User: How does this starting minibinder sit on its target, a bacterial protein containing a LexA repressor DNA-binding domain?

Target: MAERSTRRQKELLDFVDAFIKEHGYGPSYREIMSGLGYKSVSTVAIHIDGLIAKGYVRKRDNSARSLEVVSSQYTASEPVKSVDPAKEKWLVDAVEERFGRYRSAPSSQLLDELYVLIGALKVLGFESAYDAMRIKLAREMK

Starting design: QSDEEREEFREFRRIIKERYRKTEDPKIARLAAKIFELWPEGDRDEGFAAVEEFIEAAEEAKQ

In silico complex, binder last:
């Protein structure tokens, strides 16, 4: 999917899908232009036509709000990897507890543990938590 | 996963390896390495077990 579509086309599909999920109908080309920063409605139309030709999007009719994402061709934002939210919280809590101890009494051993447990978030597929904790670690290292 | 994200994490792991090369506790270093051997395609249940084992060993080392 990602290698077969441009970055622009991926952004466009994601926007249309999210808009439909939020509003119950498709966005107009002007709303797409404004939301994604295209220079003109004509440019939006070119990209939409490309997605229609590839089978990722279709129009139900000629109305302004008739754009639909062809679900068999598009995976909506990847579901959060099927990880147990309780286990994610458990690991994040273990990291946060060590941040607390580190702030009170910095030690090389606590820093080692922080690196390992933050890295484990990545290994286990908790990408957003990994990014957040990695940034926090960088701030605490000041 | 972009190539930039993979390279960023490879650097993060390199830092961890460097820190544990200097440790006096080879057991804890081995347990840390066990976690990271599971990336990127390791089993998640094995990963959780490895993390639990690391935490237990780290807490024991403080007693």
């Amino acid at each position: 999917m990602a290698e077969r579509s441009t970055r622009r086309q991926k952004e466009l599909l994601d926007f249309v899908d999210a808009f439909i999920k939020e509003h119950g109908y498709g966005p107009s080309y002007r709303e797409i232009m404004s939301g994604l920063g295209y220079k003109s409605v004509s440019t939006v139309a070119i990209h939409i036509d490309g997605l229609i030709a590839k089978g990722y999007v279709r129009k139900r009719d000629n109305s302004a709000r008739s754009l639909e994402v062809v679900s068999s061709q598009y995976t909506a934002s990847e579901p959060v990897k099927s990880v147990d939210p309780a286990k994610e919280k458990w690991l994040v809590d273990a990291v946060e507890e060590r941040f607390g101890r580190y702030r009170s009494a910095p030690s090389s051993q606590l820093l080692d543990e922080l690196y390992v447990l933050i890295g484990a978030l990545k290994v286990l597929g908790f990408e957003s938590a990994y990014d957040a904790m990695r940034i926090k670690l960088a701030r605490e290292m000041k | 996963q972009s190539d930039e994200e993979r390279e960023e994490f490879r650097e993060f792991r390199r830092i961890i390896k460097e820190r544990y090369r200097k440790t006096e506790d080879p057991k804890i270093a081995r347990l840390a390495a066990k976690i990271f051997e599971l990336w990127p395609e390791g089993d998640r249940d094995e990963g959780f077990a490895a993390v639990e084992e690391f935490i237990e060993a780290a807490e024991e080392a403080k007693q």

Model: Its three helices meet a largely helical surface. Binder helix 1 lays Phe9 and Phe12 around target Gly119 and Tyr130, flanked by salt bridges from Glu8 to target Arg134 and Arg19 to target Asp112. Helix 2 covers target Val116, Ala120 and Val123, while helix 3 reaches target Trp90 and Leu117.

All structures and binding effects here are computed, not measured. Each trial mutates the reference, meaning the best design so far.

User: Should Trp39Tyr + Phe48Asp be considered a downgrade?

Model: Yes, a large predicted downgrade. In the reference, binder Trp39 rests on target Val123, and Phe48 on target Lys87, Leu124 and Phe126. The variant has no reliable pose. Putting a charge against that mostly greasy patch may be costly, though neither mutation is isolated.

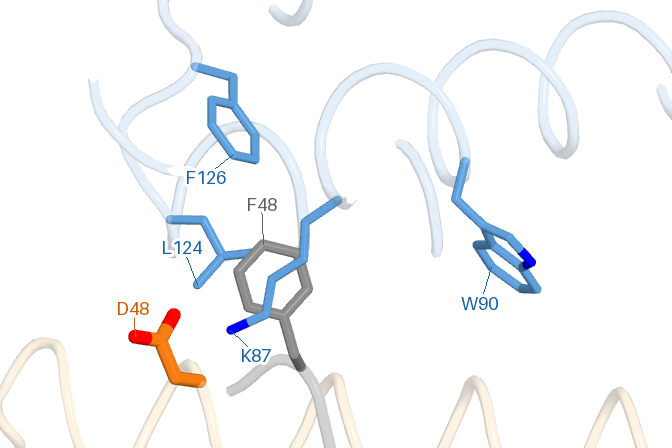
Phe48Asp beside target Lys87, Trp90, Leu124 and Phe126, with the old side chain gray, the new one orange and target residues blue. Here and below, any dashes link polar atoms that lie close in one sampled model; the discussion ignores those that don't recur across predictions.

User: Is Glu52Leu + Lys62Arg expected to bind less well?

Model: No, it is predicted to bind better, and becomes the reference. Both Glu52 and Leu52 touch target Trp90, but leucine plausibly suits an aromatic face better. Arg62 remains near positive target Arg98 and Arg101 and lacks the lysine's salt bridge to Glu113 here, so its contacts don't explain the gain.

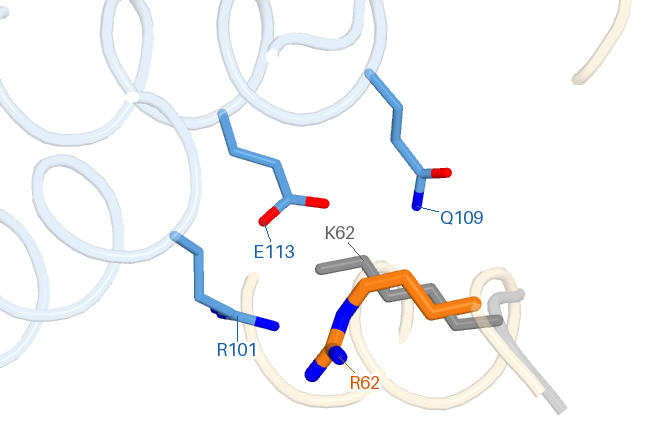
Lys62Arg near target Arg101, Gln109 and Glu113, with the old binder laid onto the new pose.

User: Is Glu5Lys + Phe9Ile predicted to bind more strongly?

Model: No, it appears to bind more weakly. Lys5 gains a salt bridge to target Glu127, but Ile9 touches only target Lys122, where phenylalanine also covered Gly119, Val123 and Tyr130. Binder Glu8 also swaps target Arg134 for Lys122. The new charge pairs apparently cannot replace what is lost.

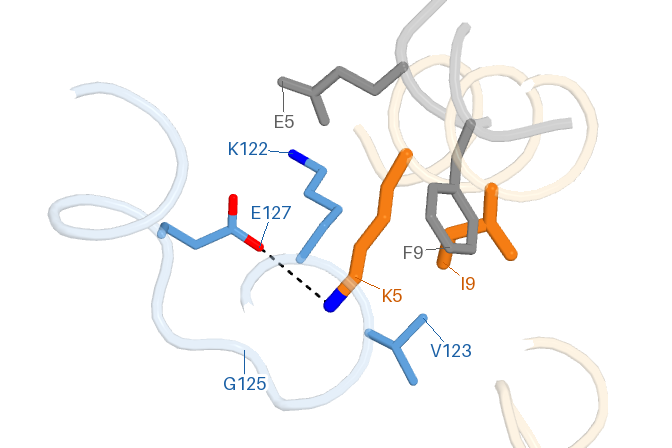
Phe9Ile and Glu5Lys near target Lys122, Val123 and Glu127, with the old binder superimposed on the new pose.

User: Would Ile15Val + Thr23Tyr + Trp39Met be a step down?

Model: Yes, a steep one in the predictions, with no dependable pose. Binder Ile15 touched target Tyr115 and Trp39 touched Val123, while Thr23 had no steady partner. Shrinking the contacting side chains could loosen the fit.

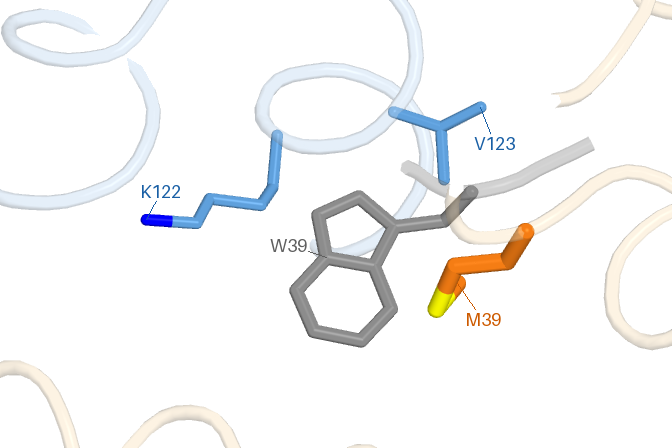
Trp39Met near target Lys122 and Val123, with the variant laid onto the earlier design's pose.

User: Does Phe12His + Ile35Thr bind less well in the model?

Model: Yes, far less well. His12 hydrogen-bonds to the target backbone at Tyr115 and Gly119, but gives up phenylalanine's packing against Tyr130, Arg134 and Leu137. Thr35 leaves target Ala120 and only grazes Val123. Both sites seem to favor nonpolar bulk.

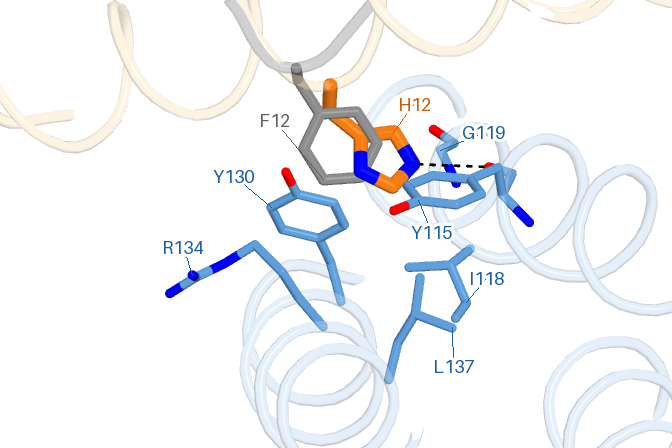
Phe12His among target Tyr115, Ile118, Gly119, Tyr130, Arg134 and Leu137.

User: Is stronger binding predicted for Arg44Thr + Asp45Asn + Ala61Met?

Model: No, it appears comparable, so the reference stays. Thr44 loses arginine's hydrogen bond to the backbone of target Leu124, and Asn45 turns a salt bridge with target Lys87 into a hydrogen bond. Met61 settles against target Gln109, which alanine only brushed. Losses and gains may cancel.

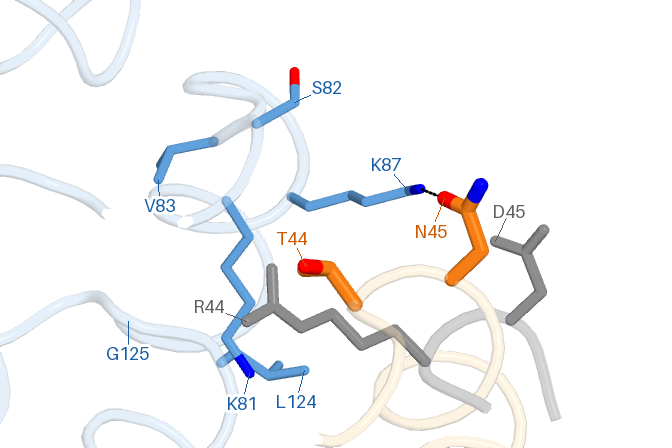
Arg44Thr and Asp45Asn near target Lys81, Lys87 and Leu124.

User: Should Ala32Pro + Arg62Phe count as a downgrade?

Model: Yes, a large one, as modelled. Pro32 still touches target Val116, and Phe62 trades nearby like charges for contact with target Gln109, but binder Glu8 loses target Tyr130. These contacts hardly explain so large a drop. Proline, lacking a backbone amide hydrogen, may disturb helix 2.

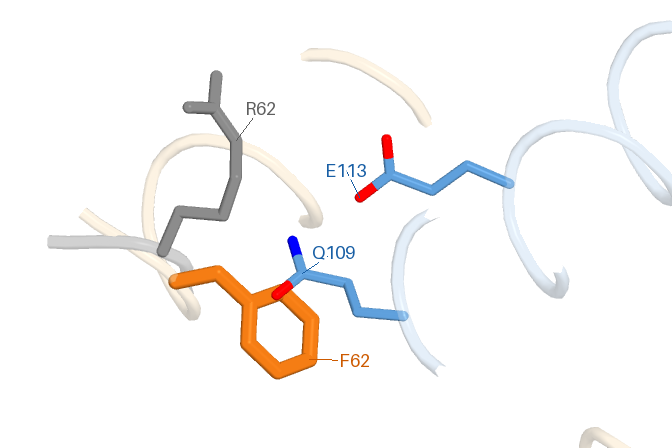
Arg62Phe near target Gln109 and Glu113, with the old binder laid onto the new pose.

User: Is Glu4Arg + Phe36Ala + Phe48Gln expected to bind less well?

Model: Yes, far less well, with no trustworthy predicted pose. Binder Glu4 had no steady contact, but Phe36 covered target Val116, Gly119 and Val123, and Phe48 lay against target Lys87 and Trp90. Removing both rings probably hollows out the interface.

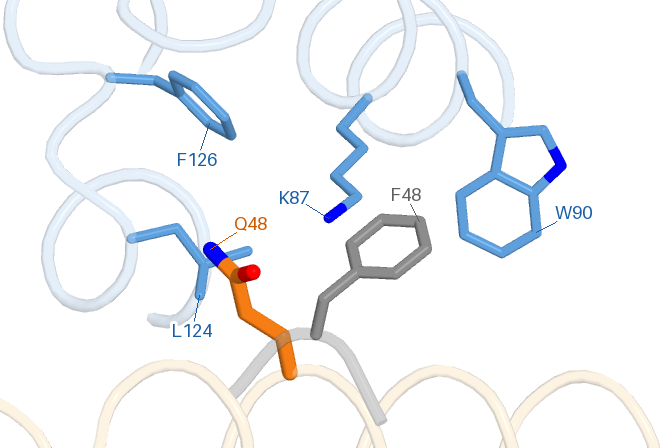
Phe48Gln near target Lys87, Trp90, Leu124 and Phe126, with the variant placed on the earlier design's pose.

User: Is Asp45Tyr + Ile55Lys predicted to bind more strongly?

Model: No, it appears much weaker, and its placement is uncertain. Tyrosine cannot keep Asp45's salt bridge to target Lys87. Lysine would bring charge to where Ile55 nestles against target Trp90 and Leu117, probably a poor match.

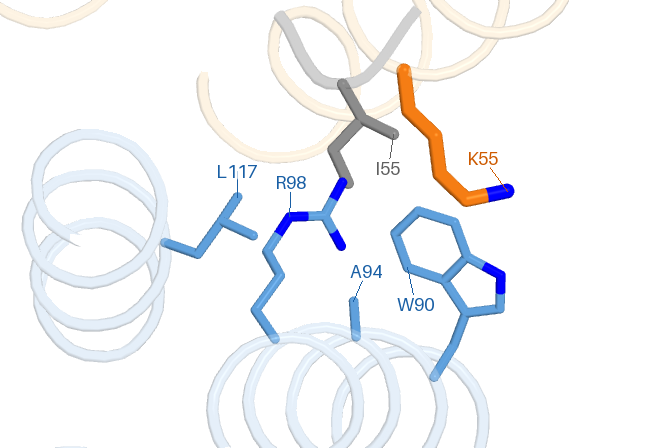
Ile55Lys near target Trp90, Arg98 and Leu117, with the variant laid onto the earlier design's pose.

User: Would you call Phe12Pro + Phe54Leu a downgrade?

Model: Yes, a large predicted one, with no convincing pose. Proline removes the ring lying between target Tyr115 and Tyr130 and could kink binder helix 1. Leucine also offers less surface than Phe54 did to target Glu113, Val116 and Leu117.

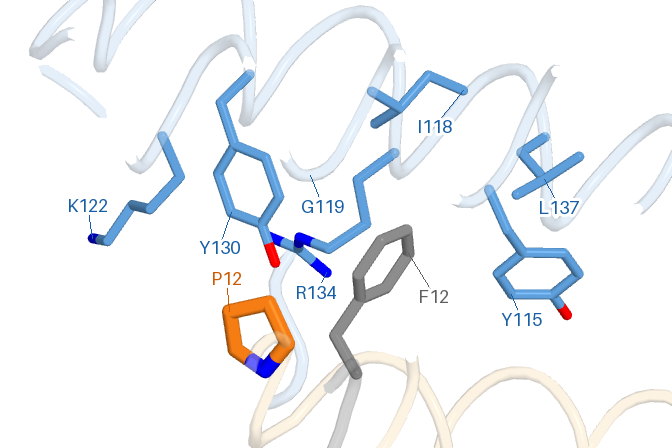
Phe12Pro near target Tyr115, Ile118, Tyr130 and Leu137, with the variant placed on the earlier design's pose.

User: Does Phe9Val + Arg19Glu + Arg44Glu bind less well in the model?

Model: Yes, far less well. Val9 merely grazes target Lys122. Glu19 replaces a salt bridge to target Asp112 with likely repulsion, and loses the hydrogen bonds to Ser108. Glu44 moves from target Leu124 to Ser82 and Lys87. Any of these could contribute.

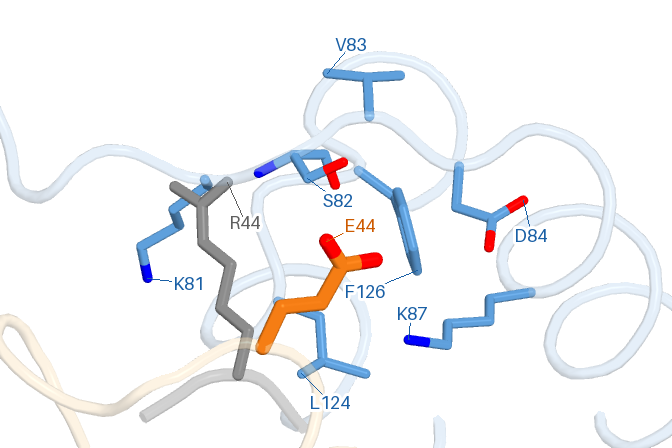
Arg44Glu near target Ser82, Lys87 and Leu124, with the old binder laid onto the new pose.

User: Is stronger binding predicted for Phe12Met + Ile16Trp + Trp39Tyr?

Model: No, it appears weaker. Met12 keeps target Tyr115, Ile118 and Leu137 but misses Gly119, Tyr130 and Arg134, perhaps for want of a broad ring. Trp16 keeps target Val116 but loses Tyr115. Tyr39 holds target Val123 and adds Lys122, apparently too little to compensate.

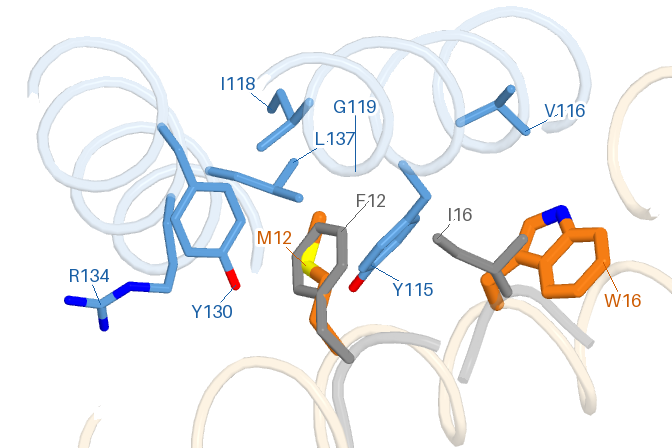
Phe12Met and Ile16Trp near target Tyr115, Val116, Ile118 and Tyr130.

User: Should Ile16Thr + Asp25His + Ile55Val be considered a downgrade?

Model: No, a predicted upgrade, and it becomes the reference. Thr16 retains target Tyr115 and Val116, and Val55 retains Trp90 and Leu117, so smaller branched side chains seem sufficient. Position 25 has no steady contact before or after. Binder Phe48 regains target Leu124, but other contacts vanish, including Arg19's hydrogen bond to target Ser108, leaving the gain unexplained.

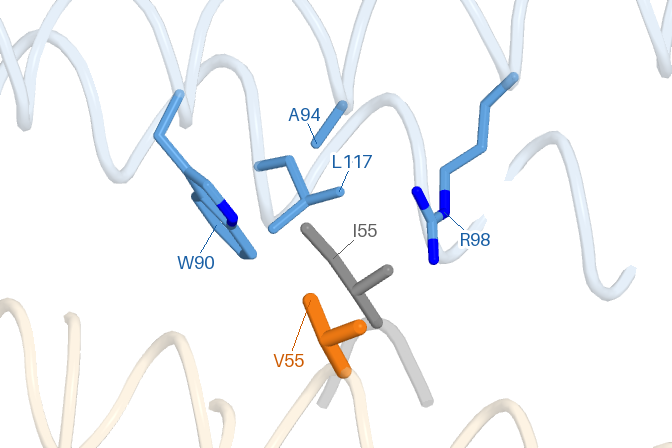
Ile55Val beside target Trp90, Ala94, Arg98 and Leu117.

User: Is Thr23Tyr + Ile35Val expected to bind less well?

Model: Yes, the prediction is weaker. Tyr23 creates a contact with target Asp112, and Val35 still touches target Ala120. The contacts don't explain the decline, though valine may fill the space over that small alanine less snugly.

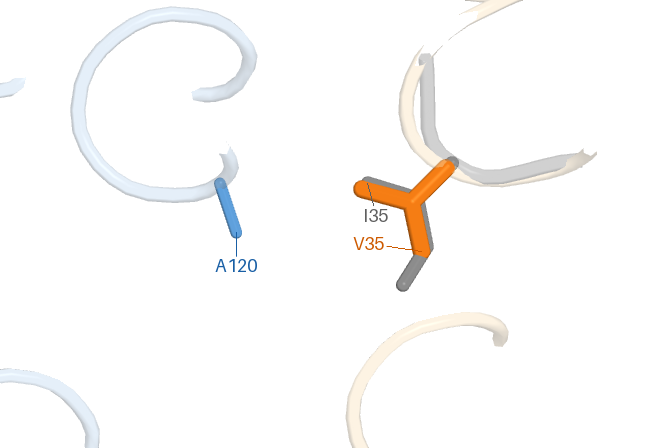
Ile35Val beside target Ala120, with the old binder superimposed on the new pose.

User: Is Phe12Trp + Trp39Met predicted to bind more strongly?

Model: No, it appears to bind more weakly. Trp12 keeps most of phenylalanine's partners and hydrogen-bonds to the backbone of target Tyr115. Met39 scarcely reaches target Val123, and binder Phe48 loses target Leu124, suggesting that this edge loosens.

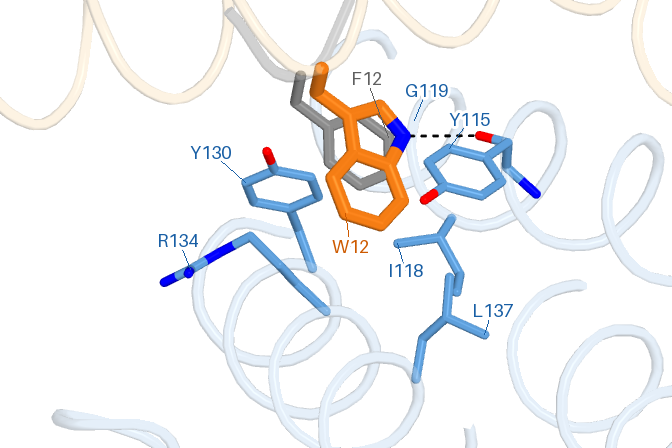
Phe12Trp among target Tyr115, Ile118, Gly119, Tyr130, Arg134 and Leu137.

User: Would Glu5Asp + Trp39Met + Phe48Trp be a step down?

Model: Yes, a large predicted step down. Asp5 loses a faint contact with target Lys122, while Met39 keeps Val123 and Trp48 keeps Lys87, Trp90 and Leu124. The clearer loss is indirect: binder Phe9 comes away from target Gly119 and Val123.

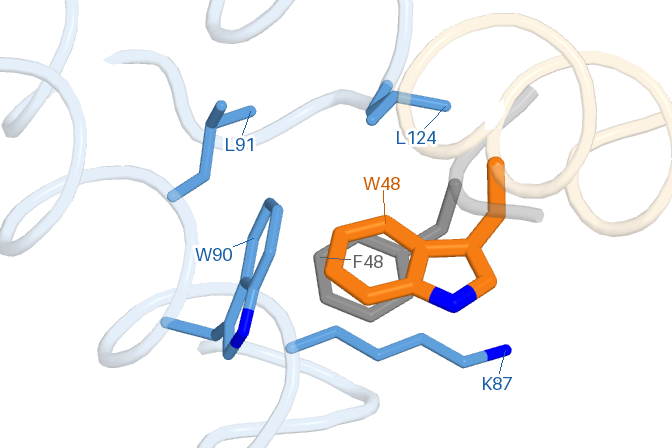
Phe48Trp beside target Lys87, Trp90, Leu91 and Leu124.

User: Does Glu7Asp + Glu8Leu + Phe36Leu bind less well in the model?

Model: Yes, far less well. Position 7 has no steady contact either way. Leu8 cannot make glutamate's hydrogen bond to target Tyr130 or its salt bridge to Arg134, and Leu36 keeps target Gly119 but loses Val116. Both the polar pairing and the ring may matter.

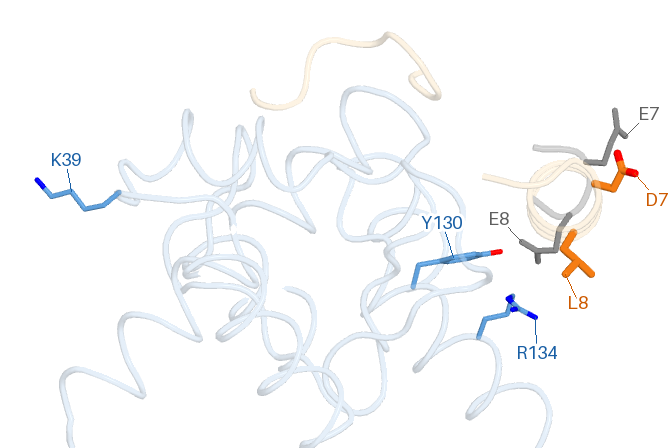
Glu8Leu and Glu7Asp near the target's Lys39, Tyr130 and Arg134.

User: Is stronger binding predicted for Glu59Met + Ala61Thr?

Model: No, it appears much weaker. Met59 forfeits salt bridges to target Arg98 and Arg101, and Thr61 loses a slight touch on target Gln109. The pose shifts, pulling binder Phe9 off target Gly119 and Phe36 off Val116. Glu59 plausibly anchors helix 3, despite lying near negative target Glu113.

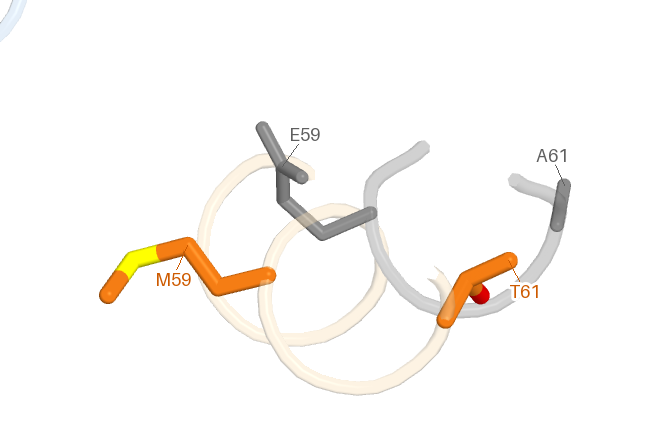
Glu59Met and Ala61Thr, with the old binder laid onto the new pose and no target residue close enough to draw.

User: Should Phe12Trp + Phe48Trp count as a downgrade?

Model: No, essentially a lateral move in the predictions, so the reference stays. Trp12 again trades contact with target Gly119 for a hydrogen bond to the Tyr115 backbone, and Trp48 keeps target Lys87, Trp90 and Leu124. Both larger rings seem tolerated, casting suspicion on Trp39Met, which accompanied each in earlier declines.

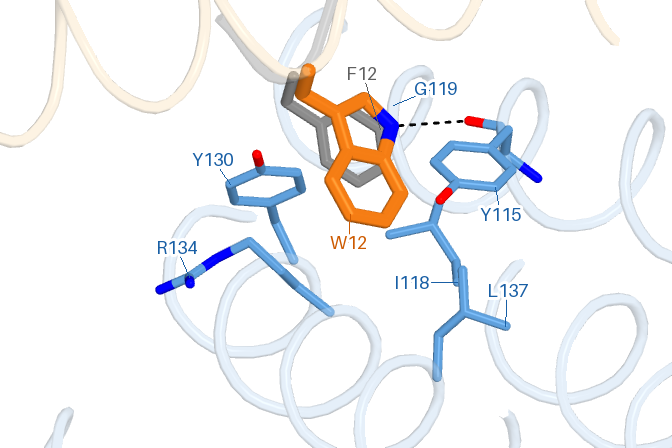
Phe12Trp beside target Tyr115, Ile118, Tyr130, Arg134 and Leu137.

User: Which design is best overall?

Model: The one carrying Ile16Thr + Asp25His + Glu52Leu + Ile55Val + Lys62Arg. It is predicted to bind far better than the start, with a confidently modelled interface in which binder Arg62 does pair with target Glu113.

Final design: QSDEEREEFREFRRITKERYRKTEHPKIARLAAKIFELWPEGDRDEGFAAVLEFVEAAEEARQ

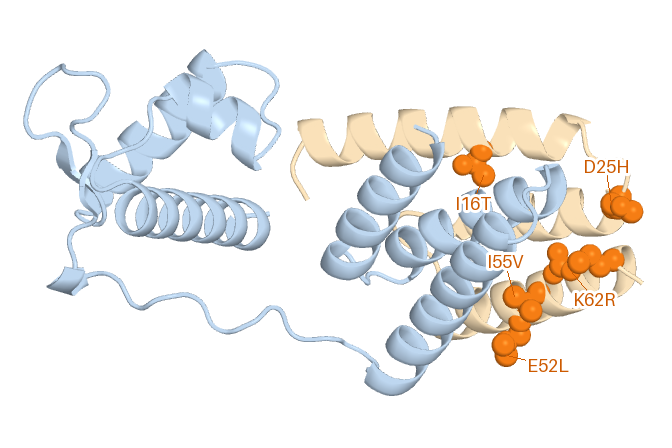
The whole final complex, with the target pale blue, the binder pale orange and side chains that differ from the start as orange spheres.

User: What does this target want from a binder?

Model: The predictions favor an aromatic center flanked by matched charges, though grouped mutations make each position's role an inference. Binder Phe9, Phe12, Phe36, Trp39 and Phe54 cover the target surface around Tyr115, Val116, Gly119 and Val123, while Phe48 meets target Trp90 and Leu124. Tryptophan appears acceptable at 12 and 48. Nonpolar Ile35 suits target Ala120, Leu52 and Val55 suit Trp90, and threonine suffices at 16.

At the rim, they favor binder Glu8 facing target Arg134, Arg19 facing Asp112, and Glu59 facing Arg98 and Arg101. They disfavor shrinking the aromatic side chains, placing charge at 48 or 55, removing or reversing those rim charges, and putting proline inside the helices.